# Editing an antibody Fv against the toxin RelE

The site on the addiction module toxin RelE from the Microgenomates group poses a mixed chemical problem. Its strands expose nonpolar side chains, while neighbouring loops carry acidic groups and backbone atoms that can form hydrogen bonds. A binder has to cover the former while accommodating the latter.

Target sequence: MTTISFSKEAKKFLSKLNSADRNKIAKALKKISANPLVGEKLKGEYEGLFKLYAWPYRVIYGFEDTNKIVLVVTIGHRQGVYKK

Starting Fv: VH: QVQLVESGGGVVQPGRSLRLSCAASGFTFSNYRMHWVRQAPGKGLEWVAVIKDDGSKKYYTDSVKGRFTISRDNSKNTLYLQMNTLRAEDTAVYYCARGPHYRQIFGRGALDVWGKGTTVTVSS VL: DIQMTQSPSSLSASVGDRVTITCRASQSVYEFLNWYQQKPGKAPKLLIYAADKLQSGVPSRFSGSGSGTDFTLTISSLQPEDFATYYCQQGLLALTTFGGGTKVEIK

Backbone model:
């Protein structure tokens, strides 16, 4: 079974959310646990990590296949990278 | 038993080329990212380049872009660094270093095995 | 690029001392911070990976802590074989970077 581990930053983010928003992220984590390759592969210098949206949040994670471990690297509100 | 052995260092004039090799043994070479790291005399460690396990991606520090090419031959368990247009500032000990297994996350970016290095001296 | 700043650049200490070396990243590297030891004329040796995980074969007097931008390597009781230069290194980006090093000298 896939184990989910969290960075200190990701734990802190989760602790600040209400139950409804935590549930959105929990649903995304269940998808990742069932299939760690479900996320979008990050490119460039972040290669080897994945992104999965749990709108309005995003989960950045890595997967270690040999030990079936997912590390949630960061969780955050959708980045405001769009231009007007 | 895990071992990296660099070769190909020497004394060369500025503008000349050298090709470094790193022979790997004791592990499945094709499963690991591989790095070159250099150290100028009396200075700190400077990362030079990395190549992905399958050779599909390569990254370089800015000072060597366009002059150095990292490559690998997984059938020969060998990492290479082609160094063209050498400058005095490239004088250093060059280390071959093993990065993480392609499936590892906790070891991301860690260099857990190092060769003893090969010395490159660029002088007129 | 992520700049890694180590402090101090050098220190003098006696056998048995507690030694603390710090490393600051110019942006968050999360837990992806590694520590190396290098003795004169030798290749570097990995001590700590993922901020606080001890590499196999490394004595328990070495420990790492921190996450994000601020990290610490601690040697709880300095031994004669620990006089060396120590480097931090961020492992988050493919374009990895080392700190400037901290030389630990015998007093």
């Amino acid at each position: 079974m896939t184990t989910i581990s969290f960075s200190k930053e990701a734990k802190k983010f989760l602790s600040k959310l209400n139950s409804a928003d935590r549930n959105k992220i929990a649903k995304a984590l269940k998808k990742i646990s069932a299939n760690p390759l479900v996320g979008e592969k990050l490119k460039g210098e972040y290669e080897g990590l994945f992104k999965l949206y749990a709108w309005p949040y995003r989960v950045i994670y890595g997967f270690e296949d040999t030990n079936k471990i997912v590390l949630v690297v960061t969780i955050g509100h959708r980045q405001g990278v769009y231009k007007k | 038993q895990v071992q990296l052995v660099e070769s190909g260092g020497g004394v060369v004039q500025p503008g000349r080329s050298l090709r470094l090799s790193c022979a790997a043994s004791g592990f499945t070479f094709s499963n690991y990212r591989m790095h070159w790291v250099r150290q100028a005399p009396g200075k700190g460690l400077e990362w030079v380049a990395v190549i992905k396990d399958d050779g599909s991606k390569k990254y370089y520090t800015d000072s060597v872009k366009g002059r150095f090419t990292i490559s690998r031959d997984n059938s020969k368990n060998t990492l290479y660094l082609q160094m063209n247009t050498l400058r005095a500032e490239d004088t250093a000990v060059y280390y071959c270093a093993r990065g993480p297994h392609y499936r590892q996350i906790f070891g991301r970016g860690a260099l857990d095995v190092w060769g003893k290095g090969t010395t490159v001296t660029v002088s007129s | 690029d992520i700049q890694m700043t180590q402090s101090p650049s050098s220190l003098s200490a006696s056998v048995g001392d507690r030694v603390t070396i710090t490393c600051r990243a110019s942006q968050s590297v999360y837990e992806f911070l590694n520590w190396y030891q290098q003795k004169p004329g030798k290749a570097p040796k990995l001590l700590i990976y993922a901020a606080d995980k001890l590499q196999s074969g490394v004595p328990s007097r070495f420990s790492g802590s921190g996450s994000g931008t601020d990290f610490t390597l601690t040697i709880s009781s300095l031994q004669p074989e620990d006089f060396a230069t120590y480097y931090c290194q961020q492992g988050l980006l493919a374009l990895t970077t080392f700190g400037g090093g901290t030389k630990v000298e015998i007093k």

All structures and binding effects described here were computational predictions, and none was measured. Residues are numbered sequentially along each chain, without an antibody numbering scheme. Each variant was built on, and compared with, the working design, meaning the best design up to that point.

## 1. Light-chain Leu93 to Phe

With light-chain Leu93 changed to Phe in CDR-L3, the binder was predicted to perform like the working design. The ring lay against target Glu45 and Tyr46, as leucine had, and reached no new partner. Elsewhere, hydrogen bonds to the backbone of target Gly44 and Glu45 disappeared. The edit was not kept.

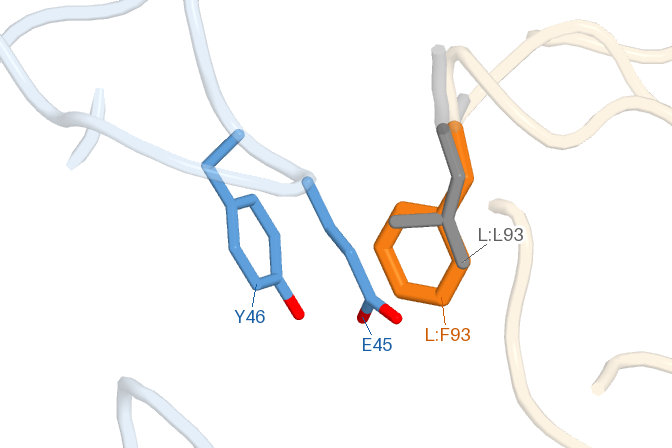
Light-chain Leu93 to Phe beside target Glu45 and Tyr46, with the old side chain gray, the new one orange and target residues blue. Each close-up shows one of several predicted models, with close polar atoms joined by dashes; the text follows the consensus of the predictions, so the two can differ.

## 2. Heavy-chain Tyr59 to Phe

For heavy-chain Tyr59 to Phe, in CDR-H2, predicted affinity improved. Tyrosine had hydrogen-bonded to the backbone of target Gly44, whereas phenylalanine, lacking the hydroxyl, rested against that residue. The hydrogen bond was apparently dispensable, although the contacts alone did not explain the gain. Phe59 entered the working design.

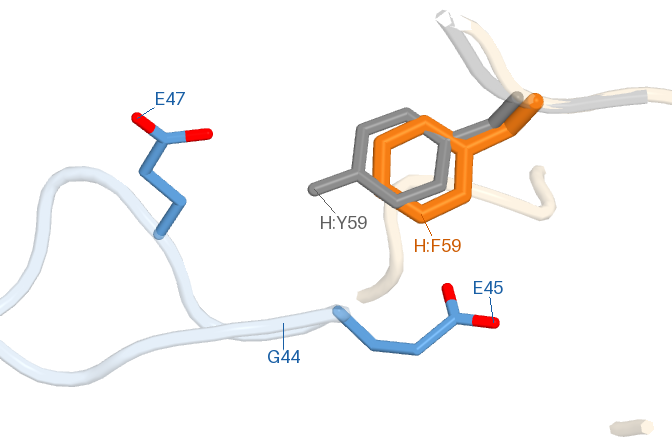
Heavy-chain Tyr59 to Phe, with target Gly44, Glu45 and Glu47.

## 3. Heavy-chain His101 to Arg

The predicted effect of heavy-chain His101 to Arg, in CDR-H3, was a gain in binding. Histidine had made no consistent contact, but the longer, positively charged arginine formed a salt bridge with target Asp65. Heavy-chain Arg103 gave up its own bridge to Asp65 and packed against target Leu37. This division of labour probably preserved the charge pairing while covering more nonpolar surface. Arg101 was carried forward.

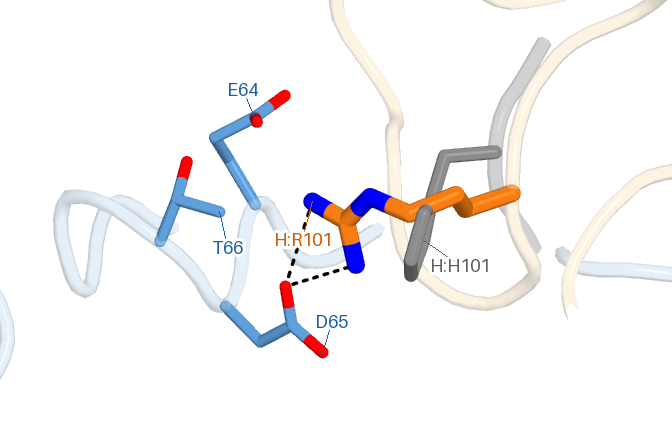
Heavy-chain His101 to Arg, with target Glu64, Asp65 and Thr66.

## 4. Light-chain Phe32 to Tyr

Light-chain Phe32 to Tyr, in CDR-L1, gave a severely impaired binder in the prediction. Phenylalanine had covered target Leu71 and Val73, while tyrosine retained only Val73. CDR-H3 also lost its backbone hydrogen bonds to target Glu64 and Asp65, and heavy-chain Arg103 left target Leu37 and came near the like charge of target Lys41. The added hydroxyl may have fitted this nonpolar patch poorly and disturbed the heavy-chain loop. Phe32 stayed.

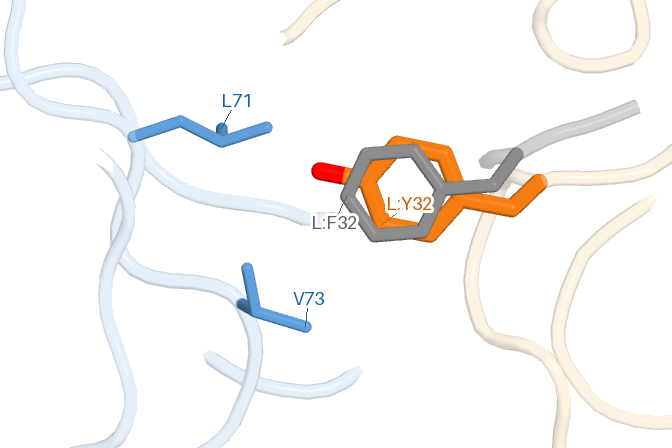
Light-chain Phe32 to Tyr, with target Leu71 and Val73.

## 5. Heavy-chain Ile105 to Val

With heavy-chain Ile105 changed to Val in CDR-H3, modelled binding matched the working design. Both residues packed against target Gly62, Phe63, Glu64 and Leu71 and made a backbone hydrogen bond to Glu64, suggesting that the smaller branched side chain sufficed. Heavy-chain Arg101 gained a hydrogen bond to target Thr66, while heavy-chain Arg33 lost its salt bridge to target Glu47. Ile105 was retained.

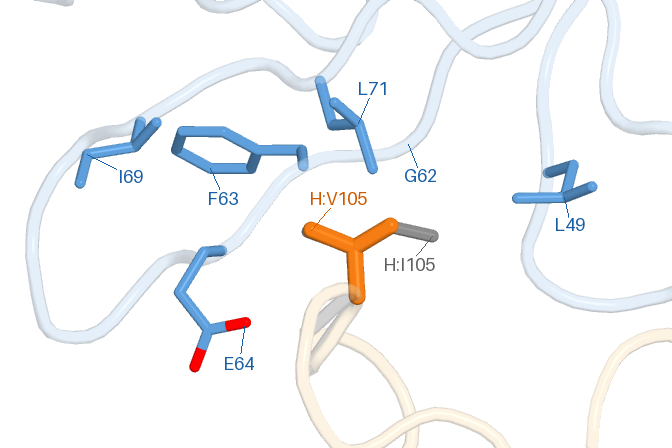
Heavy-chain Ile105 to Val, with target Gly62, Phe63, Glu64 and Leu71.

## 6. Light-chain Leu93 to Trp

For light-chain Leu93 to Trp, predicted affinity held steady. Tryptophan kept the contacts with target Glu45 and Tyr46 and added a hydrogen bond to Tyr46, but light-chain Leu95 lost touch with Glu45. As with phenylalanine, the position seemed to accept bulk without rewarding it. The edit was set aside.

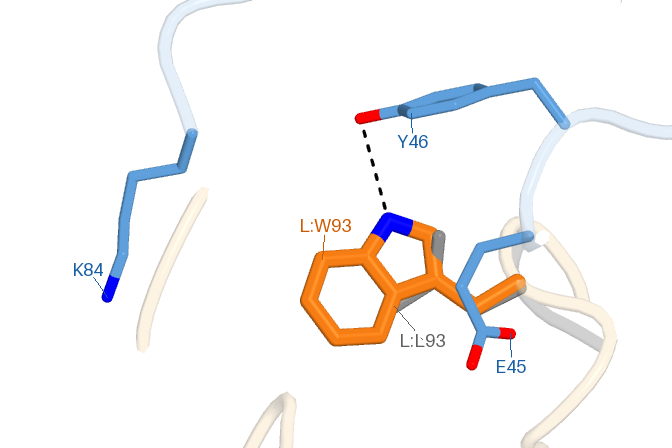
Light-chain Leu93 to Trp, with target Glu45, Tyr46 and Lys84.

## 7. Heavy-chain Phe59 to Gln

Heavy-chain Phe59 to Gln brought no appreciable change in computed binding. Glutamine replaced the ring's packing on target Gly44 with a hydrogen bond to its backbone. Because tyrosine had made such a bond too, neither hydrogen bonding nor polarity alone accounted for tyrosine's poorer showing. Phe59 remained.

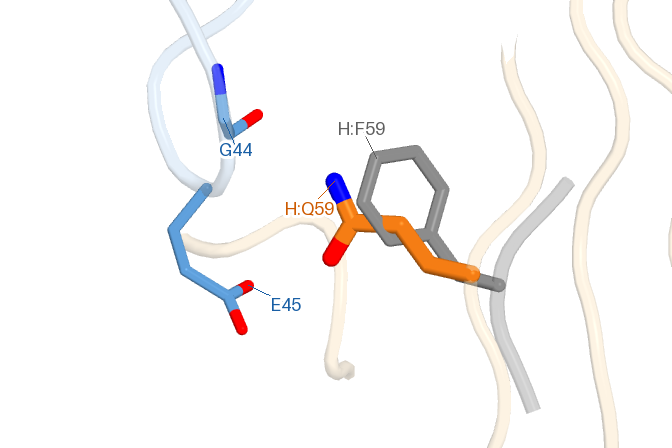
Heavy-chain Phe59 to Gln, with target Gly44 and Glu45.

## 8. Heavy-chain Phe59 to Tyr and Ile105 to Pro

Combining heavy-chain Phe59 to Tyr with Ile105 to Pro produced a much weaker predicted binder. Tyr59 touched target Gly44 and regained the hydrogen bond to its backbone. Pro105 kept isoleucine's packing partners but lost the backbone hydrogen bond to target Glu64, consistent with proline's lack of an amide hydrogen. Salt bridges from heavy-chain Arg33 to target Glu47 and from Arg101 to target Asp65 also broke.

Proline plausibly disrupted CDR-H3, but it was not tested alone, and Tyr59 had already proved less favourable than Phe. Neither edit was kept.

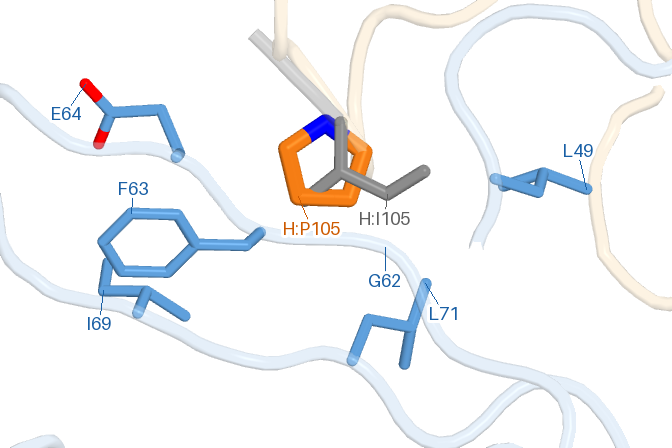
Heavy-chain Ile105 to Pro, with target Gly62, Phe63, Glu64 and Leu71.

## 9. Light-chain Tyr30 to Leu

With light-chain Tyr30 changed to Leu in CDR-L1, the binder was predicted to underperform the working design. Tyrosine had spanned target Glu9, Val73 and Thr74, whereas leucine only grazed the first two. Light-chain Phe32 also lost target Leu71, and light-chain Ser28 lost a hydrogen bond to Glu9. A new salt bridge between light-chain Asp52 and target Lys8 did not compensate. The ring's reach was probably needed, and Tyr30 stayed.

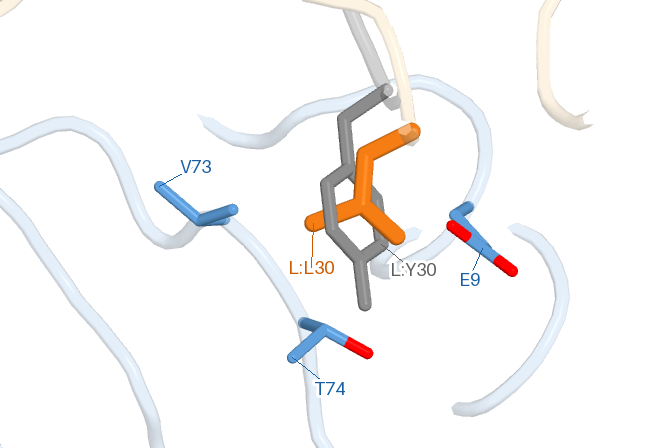
Light-chain Tyr30 to Leu, with target Glu9, Val73 and Thr74.

## 10. Heavy-chain Arg108 to Val

For heavy-chain Arg108 to Val, in CDR-H3, predicted affinity declined sharply. Arginine had hydrogen-bonded to the backbone of target Glu45 and Glu47 and lain against target Leu49. Valine could not be placed reliably, so its contacts were uncertain. A short side chain without hydrogen-bond donors presumably could not anchor that target loop. The edit was rejected.

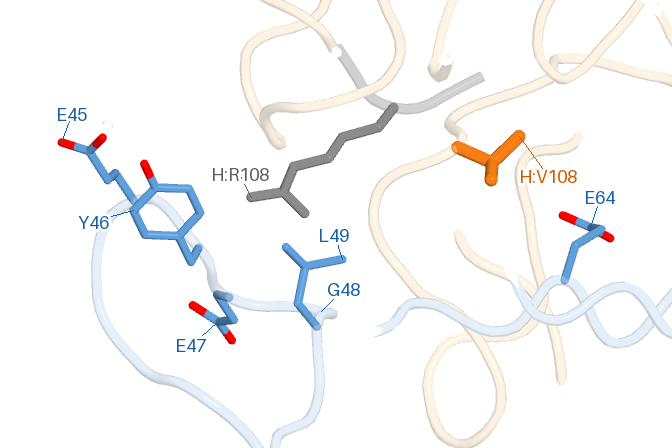
Heavy-chain Arg108 to Val, with target Glu45, Glu47 and Leu49 among the residues drawn.

## 11. Heavy-chain Gln104 to Lys

The predicted effect of heavy-chain Gln104 to Lys, in CDR-H3, was neutral. Glutamine had only brushed target Phe63 and Glu64. Lysine formed a salt bridge with Glu64, and neighbouring Ile105 gained a backbone hydrogen bond to target Phe63. Charged groups give up favourable hydration when they pair, which may explain why the bridge brought no net benefit. Gln104 was retained.

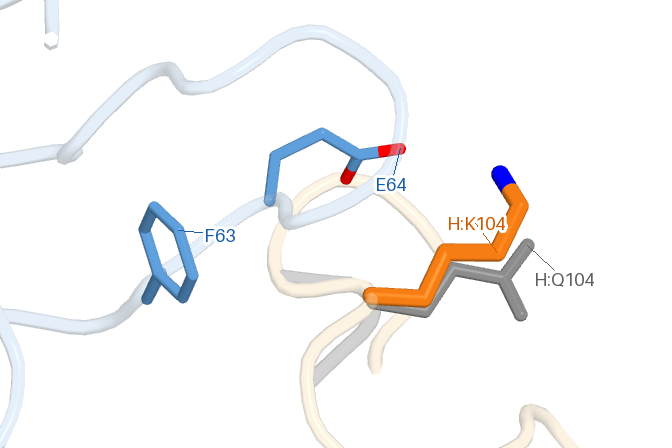
Heavy-chain Gln104 to Lys, with target Phe63 and Glu64.

## 12. Heavy-chain Phe106 to Trp and Arg108 to Tyr

Heavy-chain Phe106 to Trp together with Arg108 to Tyr, both in CDR-H3, gave a far poorer modelled binder. Phe106 had packed against target Glu64, Ile69 and Leu71 and made a backbone hydrogen bond to Glu64. Trp106 kept only Ile69 and reached target Ser5. Tyr108 touched target Leu71 but made none of arginine's contacts with target Glu45, Glu47 and Leu49. Heavy-chain Lys57 gained a salt bridge to Glu47, while Arg101 lost its bridge to target Asp65.

The loss fitted the earlier sensitivity at position 108, but the two effects could not be separated. Both edits were discarded.

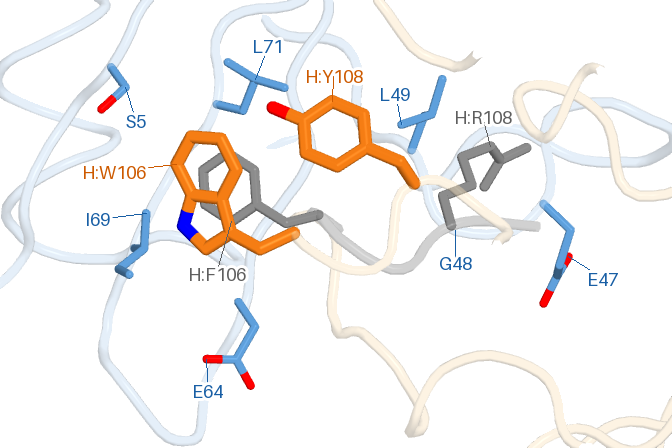
Heavy-chain Phe106 to Trp and Arg108 to Tyr, with target Ser5, Glu47, Leu49, Glu64, Ile69 and Leu71.

## 13. Light-chain Phe32 to Trp

With light-chain Phe32 changed to Trp, predicted binding fell below that of the working design. Tryptophan kept target Leu71 and Val73 and added Leu49, yet heavy-chain Phe106 lost its backbone hydrogen bond to target Glu64. Tyrosine had cost the same bond, suggesting that anything larger than phenylalanine here crowded CDR-H3. Phe32 again stayed.

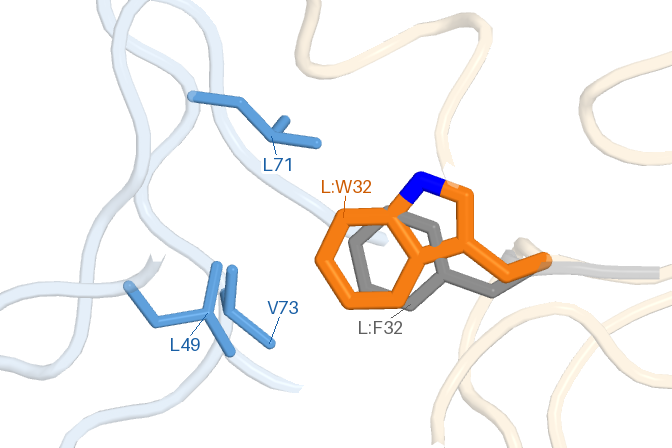
Light-chain Phe32 to Trp, with target Leu49, Leu71 and Val73.

## 14. Heavy-chain Arg103 to Tyr and light-chain Leu93 to Arg

For heavy-chain Arg103 to Tyr combined with light-chain Leu93 to Arg, predicted affinity improved. In CDR-H3, Tyr103 preserved arginine's packing on target Leu37, Phe63 and Asp65 and its backbone hydrogen bond to Asp65, and it added target Phe50. Heavy-chain Tyr102 gained contact with target Glu47 and Gly48, and Gln104 made a backbone hydrogen bond to target Phe63, although Arg33 lost its bridge to Glu47. Light-chain Arg93 lay against target Glu45 and Tyr46, as leucine had.

An uncharged ring plausibly suited the nonpolar patch near target Lys41, but Arg93 might also have helped by complementing the acidic loop. Neither edit was isolated, and both entered the working design.

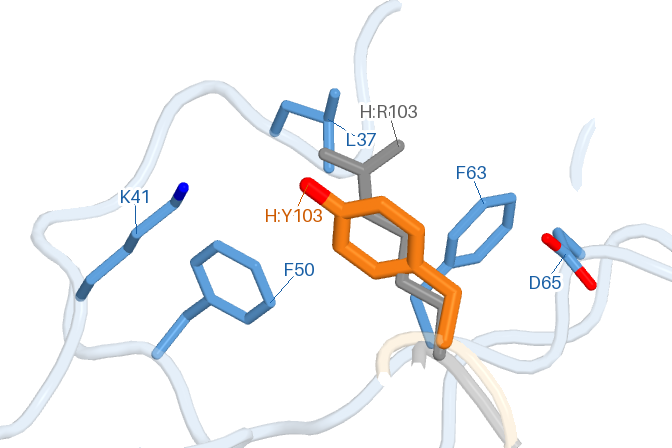
Heavy-chain Arg103 to Tyr, with target Leu37, Lys41, Phe50, Phe63 and Asp65.

## 15. Heavy-chain Tyr103 to Phe

Heavy-chain Tyr103 to Phe left computed binding essentially unchanged. Phenylalanine reproduced the packing on target Leu37, Phe50, Phe63 and Asp65 and the backbone hydrogen bond to Asp65, so the hydroxyl appeared to contribute little. Tyr103 was retained.

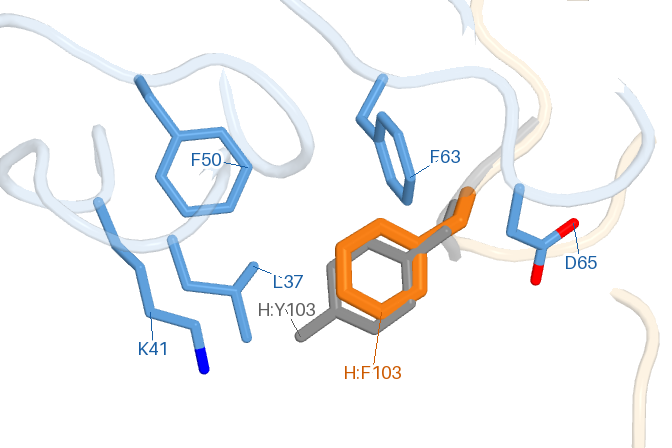
Heavy-chain Tyr103 to Phe, with target Leu37, Lys41, Phe50, Phe63 and Asp65.

## The final design

Variant 14 was the best design overall, with a confidently modelled interface and much better predicted binding than the starting Fv. It carried heavy-chain Tyr59 to Phe, His101 to Arg and Arg103 to Tyr, plus light-chain Leu93 to Arg.

Final Fv: VH: QVQLVESGGGVVQPGRSLRLSCAASGFTFSNYRMHWVRQAPGKGLEWVAVIKDDGSKKFYTDSVKGRFTISRDNSKNTLYLQMNTLRAEDTAVYYCARGPRYYQIFGRGALDVWGKGTTVTVSS VL: DIQMTQSPSSLSASVGDRVTITCRASQSVYEFLNWYQQKPGKAPKLLIYAADKLQSGVPSRFSGSGSGTDFTLTISSLQPEDFATYYCQQGLRALTTFGGGTKVEIK

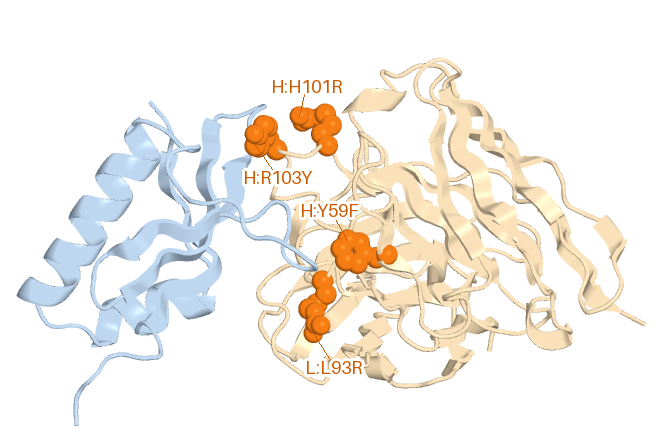
The final complex, with the target pale blue, the binder pale orange and side chains that differ from the start as orange spheres.

## What the predictions favoured

Heavy-chain CDR-H3 carried much of the interface. The predictions favoured arginine at 101 to pair with target Asp65, and arginine at 108 to bond to the backbone of target Glu45 and Glu47. Between them, they supported Tyr or Phe at 103 against target Leu37, Phe50 and Phe63, Ile or Val at 105, and the original Phe106 over target Ile69 and Leu71.

On the light chain, they favoured Tyr30 for its reach and Phe32 for its fit against target Leu71 and Val73. Light-chain position 93 and heavy-chain position 104 tolerated the changes tried, and heavy-chain position 59 did better with Phe or Gln than with Tyr.

The changes to avoid were enlarging light-chain Phe32, shortening light-chain Tyr30 and replacing heavy-chain Arg108. Heavy-chain Pro105 and Trp106 were also suspect, although each was tested only in a pair. Added contacts did not guarantee stronger predicted binding, and the better designs preserved the backbone hydrogen bonds between CDR-H3 and target Glu64 and Asp65.